Tuning a minibinder against an ECF sigma factor

Our starting design is a 79-residue minibinder of three helices, which lies against a largely helical surface of an ECF-subfamily RNA polymerase sigma-70 factor from Thalassotalea. All structures and binding effects here are computed, and none has been measured in a laboratory.

Target sequence: MEQAKIDLLVIEMQQGSEAAFKEIFDYFQPSLVRFSYKVCCNEQMAKDAVQNSWLKVTKSIGKLKDPRAFKSWLYQMVRWQSIDLVKKAANDPLEFTEQDASSVSQHTGVEEMQSSLLALINLLPEIDRQAIYLFYLEEMKIKEIATILSTPEGTIKSRLNRARNMLKVKIEQLGE

Starting binder: MSYVEKRAKEVEKAEEELRKALDSAKPKSEKEEKRIRKLKKVLEFAIESMKEALENYDPNSLRKVELILKIAVDIMGED

Co-folded model of the target and the binder:
């Protein structure tokens, strides 16, 4: 979906169009859940955070001055709701588990390389992981990422550069 | 199409982008030649990791492989 179409749908949603809301929801919902999962590490919690975010967005969409800022504002809301649920879940540690790492623990020669490179991604600071996800997989601009992560643009640039350099070093350490 | 299959297609696209960059590379130094050889190993890693993730229905590993490939393309673009 092109940005101009998203901007139009946001304007229509601000005017109360339920059809526009449904198109926006269907477009963003899968990527929002994936992003929330990066923060929560729990599928049900991610779905709840995204649902909470939609409720808040629909109540405050009329306050959004620039429709072009909708995506970064929506992702920022999702991130806030995700963090809030993680904090609440800290009182129930048996339900706070990361679901994505254990399946890569098999050991072979290829597995040793896999463990090294994939482990590097897991060892990055949480905000750095979120930044590279948003930049490389969601293809967001630095300005958008800075808004979503509440972090200065210069810091986002340096974190992306740090992640690239760490991977470069690890790649250069691969066996001959 | 399932989410895992959709992710696998994005990995394949990133894989092909890295392959094209490697095939067209013209190294100017021994250091660049070494880097290209290492990145070819990353491509082999990605192919094996994608097959394993599909067998295990593991979209999180597919996303990490996609990230590694896309960062590798950026590394190829640096001098």
């Amino acid at each position: 979906m092109e940005q101009a179409k998203i901007d139009l749908l946001v304007i229509e949603m601000q005017q109360g169009s339920e059809a526009a809301f449904k198109e926006i929801f269907d477009y963003f919902q899968p990527s929002l859940v994936r992003f929330s999962y990066k923060v929560c590490c729990n599928e049900q919690m991610a779905k709840d955070a995204v649902q909470n975010s939609w409720l808040k967005v629909t109540k405050s969409i009329g306050k959004l001055k620039d429709p072009r800022a909708f995506k970064s504002w929506l992702y920022q809301m999702v991130r806030w709701q995700s963090i809030d649920l993680v904090k609440k879940a800290a009182n129930d540690p048996l339900e706070f588990t990361e679901q994505d790492a254990s399946s890569v623990s098999q050991h072979t020669g290829v597995e040793e390389m896999q463990s090294s490179l994939l482990a590097l991604i897991n060892l990055l600071p949480e905000i750095d992981r979120q930044a590279i996800y948003l930049f490389y997989l969601e293809e967001m601009k630095i300005k958008e990422i800075a808004t979503i992560l509440s972090t200065p643009e210069g810091t986002i640039k340096s974190r992306l550069n740090r992640a690239r350099n760490m991977l470069k070093v690890k790649i250069e350490q691969l066996g001959e | 199409m399932s989410y895992v299959e959709k992710r696998a297609k994005e990995v394949e696209k990133a894989e092909e982008e890295l392959r094209k960059a490697l095939d067209s590379a013209k190294p100017k130094s021994e250091k660049e030649e070494k880097r290209i050889r290492k990145l070819k190993k990353v491509l082999e890693f990605a192919i094996e990791s994608m097959k394993e993730a599909l067998e295990n229905y593991d979209p999180n590993s597919l996303r990490k492989v996609e990230l590694i490939l896309k960062i590798a393309v950026d590394i190829m673009g640096e001098d």

The binder's second helix runs past the target's Met113, Leu117 and Ile171. Its third helix covers target residues including Leu118, Ile132, Tyr136 and Leu137, while its first touches Arg34. We compare each variant with the parent, the best design so far. Mutations always refer to the binder.

We begin with L67F and I68D. Binder Leu67 rests on the target's Ile132 and Leu137, and Ile68 on Leu117, Leu118, Ile121 and Leu167. Predicted affinity decreases sharply, and the variant cannot be placed with confidence. Burying an aspartate among hydrocarbon side chains is probably costly, though the bulkier phenylalanine may contribute.

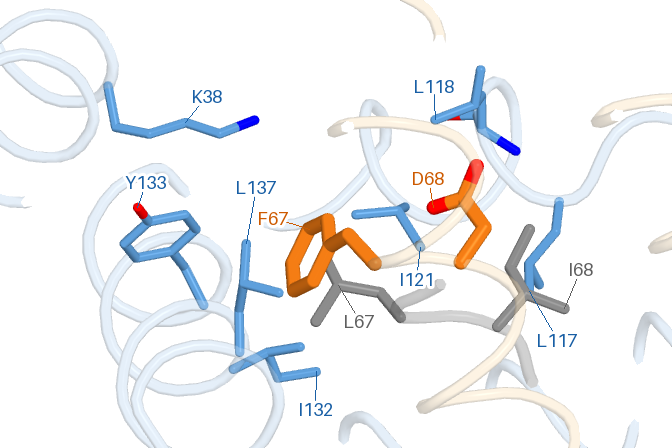
L67F and I68D near target Leu117, Leu118, Ile121, Ile132 and Leu137, with old side chains gray, new ones orange and target residues blue. Each close-up shows one of several predicted models, with close polar atoms joined by dashes; only those that persist from model to model count as bonds in the text.

Next come Y3F, where the tyrosine touches target Arg34, and L67S, again replacing the leucine against Ile132 and Leu137. The pair is predicted to be strongly deleterious. No reliable binding mode emerges, plausibly because a small, polar serine leaves that hydrophobic patch uncovered.

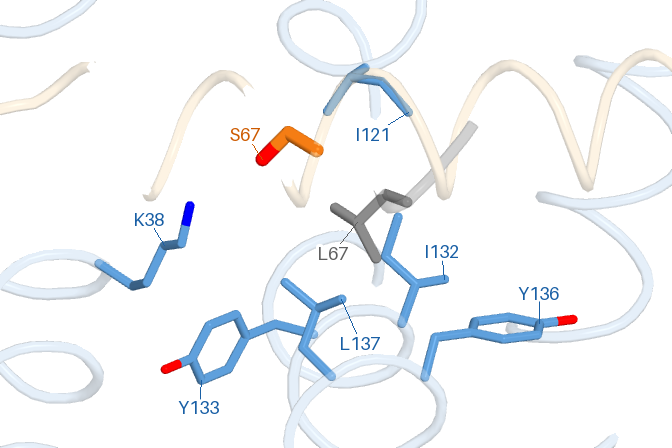
L67S overlaid on the parent's pose, near target Ile132 and Leu137.

Now L67I changes the same leucine, while F45W replaces a phenylalanine lying on the target's Met113, Gln114, Leu117 and Leu118. Predicted affinity increases, and this variant becomes the parent. Both new residues keep their predecessors' partners, and binder Ile75 gains contact with target Leu167. A snugger hydrophobic fit could be responsible, but we cannot credit either mutation alone.

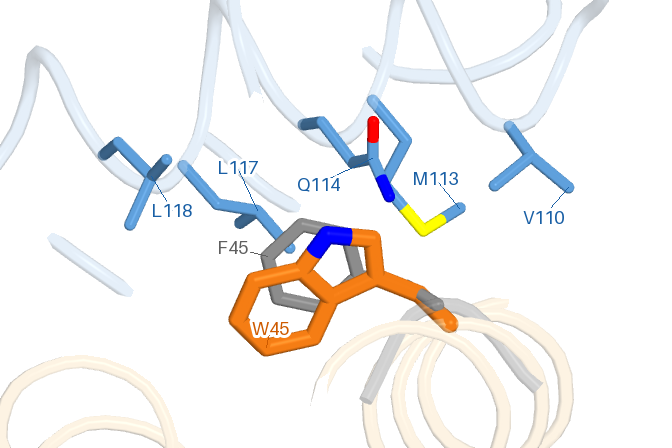
F45W beside target Met113, Gln114, Leu117 and Leu118.

R35N alters an arginine that only grazes target Ile171 and Glu172, and K64S shortens a lysine resting on Leu118. We see a large decrease in predicted affinity. Asn35 has no lasting partner, Ser64 merely brushes the surface, and the binder's Lys38 loses its contact with target Ile171 and its hydrogen bond to the Leu174 backbone. Serine may be too small for this site, although the loosening near position 35 could also matter.

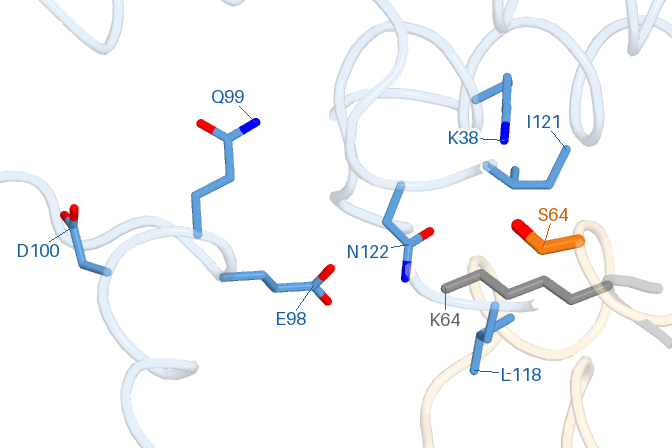
K64S near target Leu118, Ile121 and Asn122.

Y3N removes the ring touching target Arg34, and E78V removes salt bridges to Arg164 and Lys168. Together they are predicted to be neutral, so the parent stays. Neither new residue keeps a steady contact. Those salt bridges may be worth little because they come from a loop at the binder's tip, where water can compete.

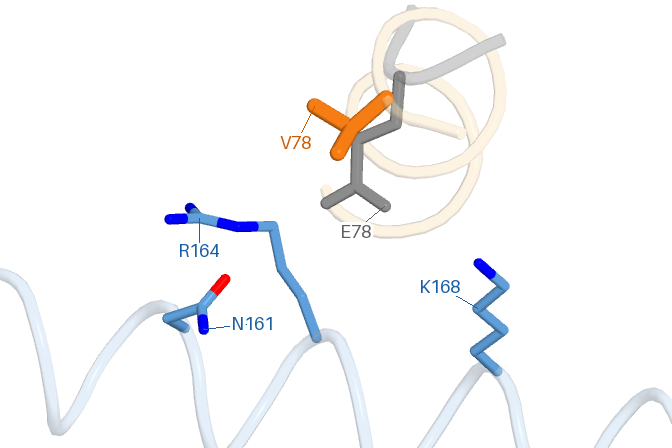
E78V near target Arg164 and Lys168.

Consider N60R with K70Y. Binder Asn60 has no regular partner, whereas Lys70 lies on target Tyr136, hydrogen bonds to its backbone and pairs with Glu139. Predicted affinity decreases steeply, leaving no trustworthy pose. Losing the lysine's polar interactions may hurt, as may bringing an arginine near the target's Lys38.

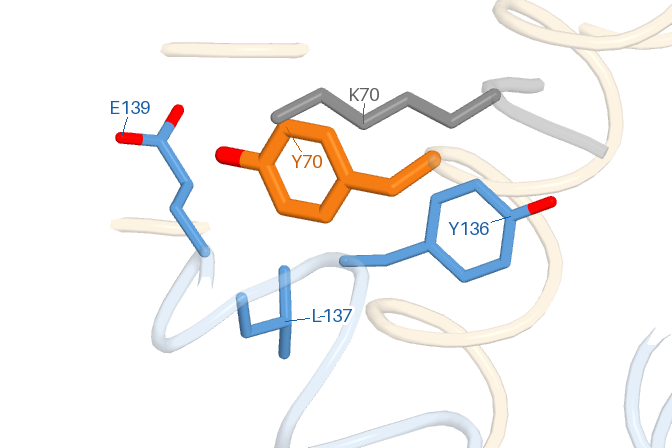
K70Y beside target Tyr136, Leu137 and Glu139.

N60L changes that same unengaged asparagine, and I71L replaces an isoleucine nestled against the target's Tyr136, Arg164 and Leu167. This combination is predicted to be deleterious. Leu60 reaches target Tyr37 and Asp100, while Leu71 trades Leu167 for Ala163. Leucine's different branching may fit this recess less well, or position 60 may be a poor place for it.

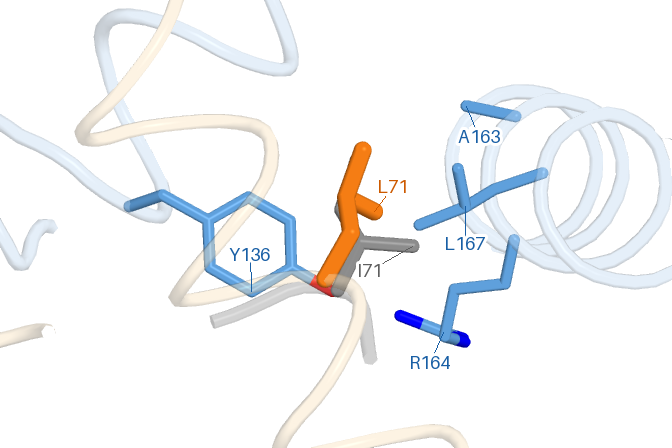
I71L among target Tyr136, Ala163, Arg164 and Leu167.

With Y3Q and I67M, we change the tyrosine on target Arg34 and the isoleucine on Ile132 and Leu137. Predicted affinity decreases. Gln3 hardly reaches Arg34, while Met67 keeps both partners and adds Ile121. Since losing the tyrosine was tolerated earlier, suspicion falls on methionine, whose flexible chain may suit this patch less than a branched one.

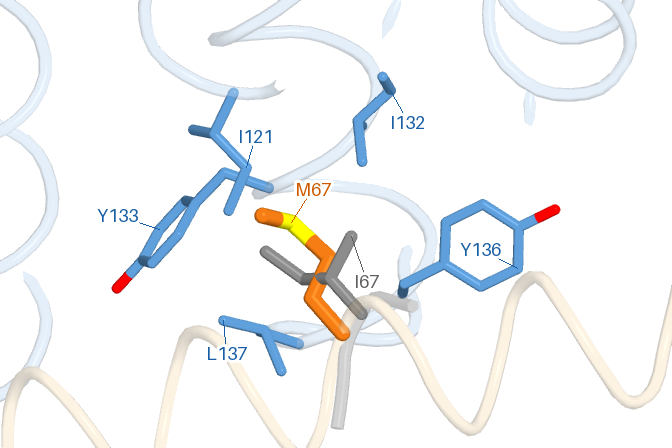
I67M near target Ile121, Ile132 and Leu137.

Y3F returns, removing the hydroxyl from the ring on target Arg34, this time with R63M, whose arginine touches Leu137. Predicted affinity increases substantially, and both mutations are carried forward. Phe3 now contacts target Val33, Tyr37 and Glu43, and Met63 lies on Arg34, Tyr37, Lys38 and Tyr133. Binder Arg7 and Glu10 also settle against Arg34.

Methionine can plausibly cover aromatic rings and the hydrocarbon stems of basic residues without the repulsion an arginine brings. The two mutations are not separated here, but the result suggests that serine was the trouble when Y3F accompanied L67S.

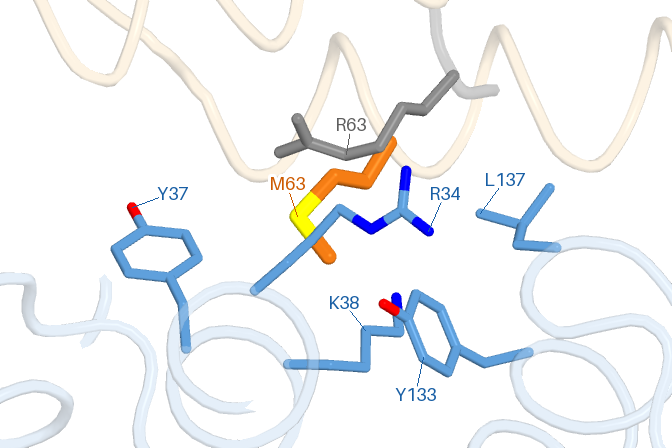
R63M among target Arg34, Tyr37, Lys38, Tyr133 and Leu137.

K41H replaces a lysine that hydrogen bonds to the backbone of target Gly175, and E48D shortens a glutamate with no stable target contact. Predicted affinity is essentially unchanged, and we keep the parent. Neither new side chain engages the target, so that bond to its terminal loop appears dispensable.

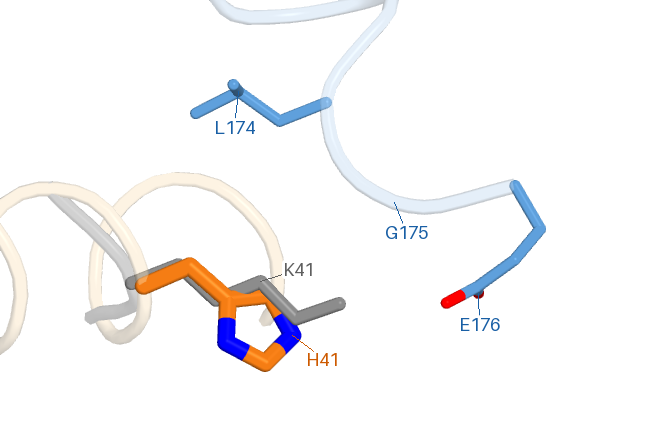
K41H beside target Leu174, Gly175 and Glu176.

Next, W45M replaces the ring on target Gln114, Leu117 and Leu118, and N60E changes an asparagine that skims Tyr37, Lys38, Cys41 and Ser102. The variant is predicted to be neutral and is set aside. Met45 contacts target Leu174 instead, and Glu60 remains marginal. Position 45 seems able to use more than one hydrophobic surface.

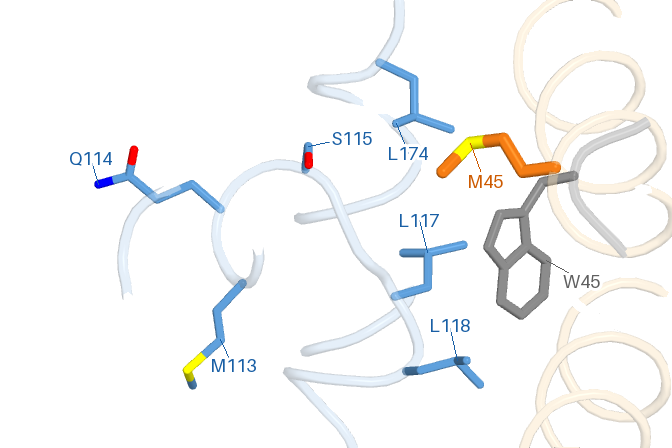
W45M near target Gln114, Leu117, Leu118 and Leu174.

S61E changes a serine without a steady partner. K64T replaces a lysine that now rests on target Leu118 and Ile121 and hydrogen bonds to Asn122. The pair is predicted to be beneficial, giving us a new parent. Thr64 keeps all three interactions, Glu61 touches Leu118, and binder Asn60 gains a hydrogen bond to target Lys38. Threonine may supply the packing and the bond with less flexibility and no charge, and it has a methyl group that serine lacks.

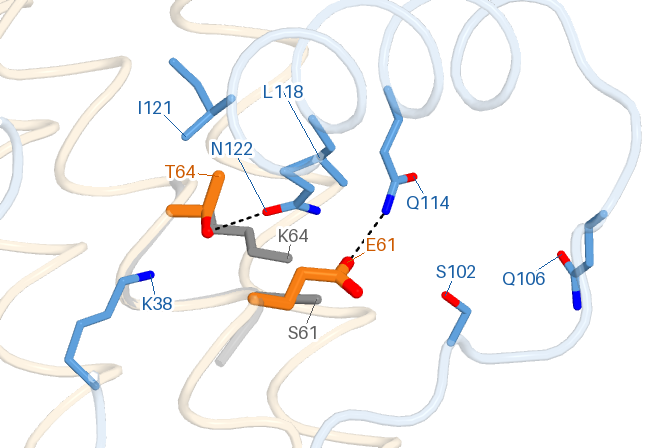
S61E and K64T near target Lys38, Leu118, Ile121 and Asn122.

W45F and I67L restore two starting residues. The outgoing tryptophan covers target Met113, Gln114, Leu117 and Leu118, and the isoleucine touches Ile132, Tyr133 and Leu137. Predicted affinity holds about level, so the parent stands. Phe45 keeps Gln114 and Leu117, Leu67 swaps Tyr133 for Tyr136, and binder Thr64 loses its bond to Asn122. The earlier advantage of tryptophan plus isoleucine apparently depends on the surrounding design.

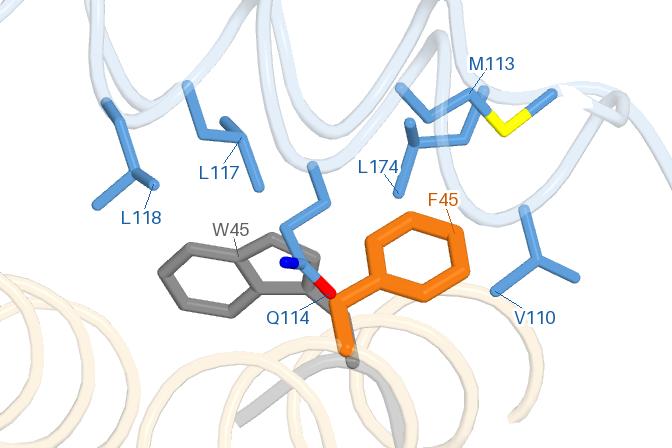
W45F beside target Met113, Gln114, Leu117 and Leu118.

R7K alters an arginine lying against target Arg34, and M63L replaces the methionine on Arg34, Tyr37 and Lys38. These are predicted to be highly deleterious. Both new residues retain the same partners, although binder Thr64 switches its hydrogen bond from target Asn122 to Lys38. The contacts do not explain so large a loss. Perhaps the exact shape of methionine or arginine matters here.

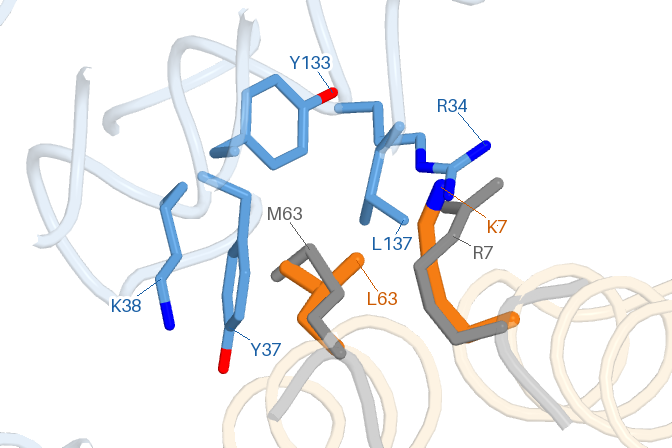
M63L and R7K near target Arg34, Tyr37 and Lys38.

S49N changes a serine that just reaches target Gln114, and E61A trims the glutamate on Leu118. The effect is predicted to be neutral, and the parent is retained. Asn49 makes no persistent contact, and Ala61 only brushes Ser103 and Leu118. This suggests that K64T supplied more of the earlier gain than S61E.

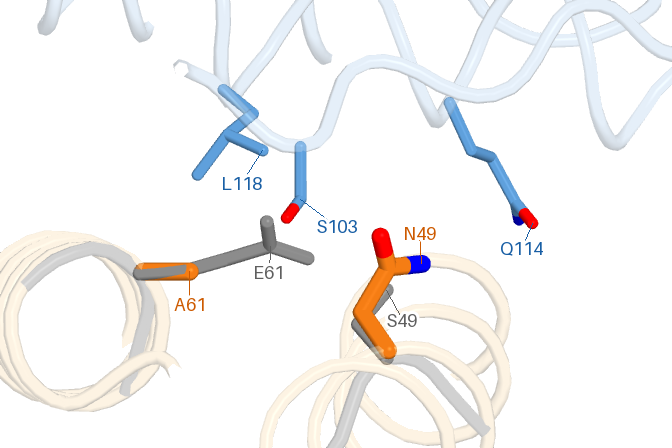
E61A and S49N near target Ser103, Gln114 and Leu118.

The best design therefore carries Y3F, F45W, S61E, R63M, K64T and L67I. Its modelled interface is confident, and its predicted affinity is far above that of the start.

Final binder: MSFVEKRAKEVEKAEEELRKALDSAKPKSEKEEKRIRKLKKVLEWAIESMKEALENYDPNELMTVEIILKIAVDIMGED

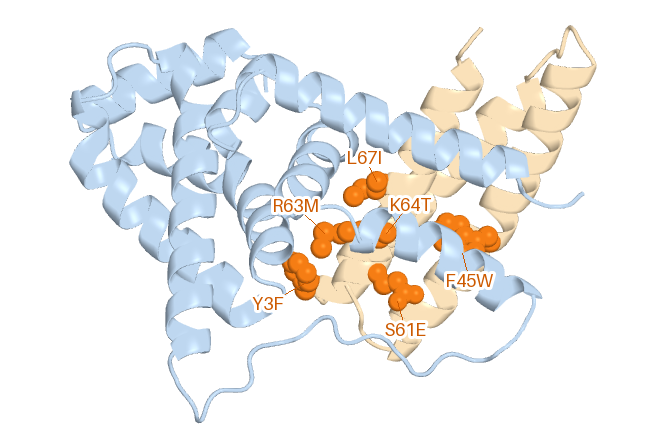
The final complex, with the target pale blue, the binder pale orange and side chains that differ from the start as orange spheres.

So what does this target want? The predictions favor a hydrophobic center on the binder's third helix: isoleucine or leucine at 67 against target Ile132 and Leu137, with isoleucines kept at 68 and 71 near Leu167. They favor methionine at 63, accompanied by Phe3 and Arg7, around the target's Arg34 and Tyr37, and threonine at 64 beside Leu118 and Asn122. Binder position 45 accepts several large hydrophobic residues, while 41, 48, 49, 61 and 78 appear forgiving.

Because mutations came in pairs, the warnings are inferences. The predictions argue against charged or small polar residues at 67 and 68, serine at 64, and arginine at 60 combined with tyrosine at 70. They also discourage treating similar side chains as interchangeable at 7, 63 and 71, where shape may count as much as chemistry.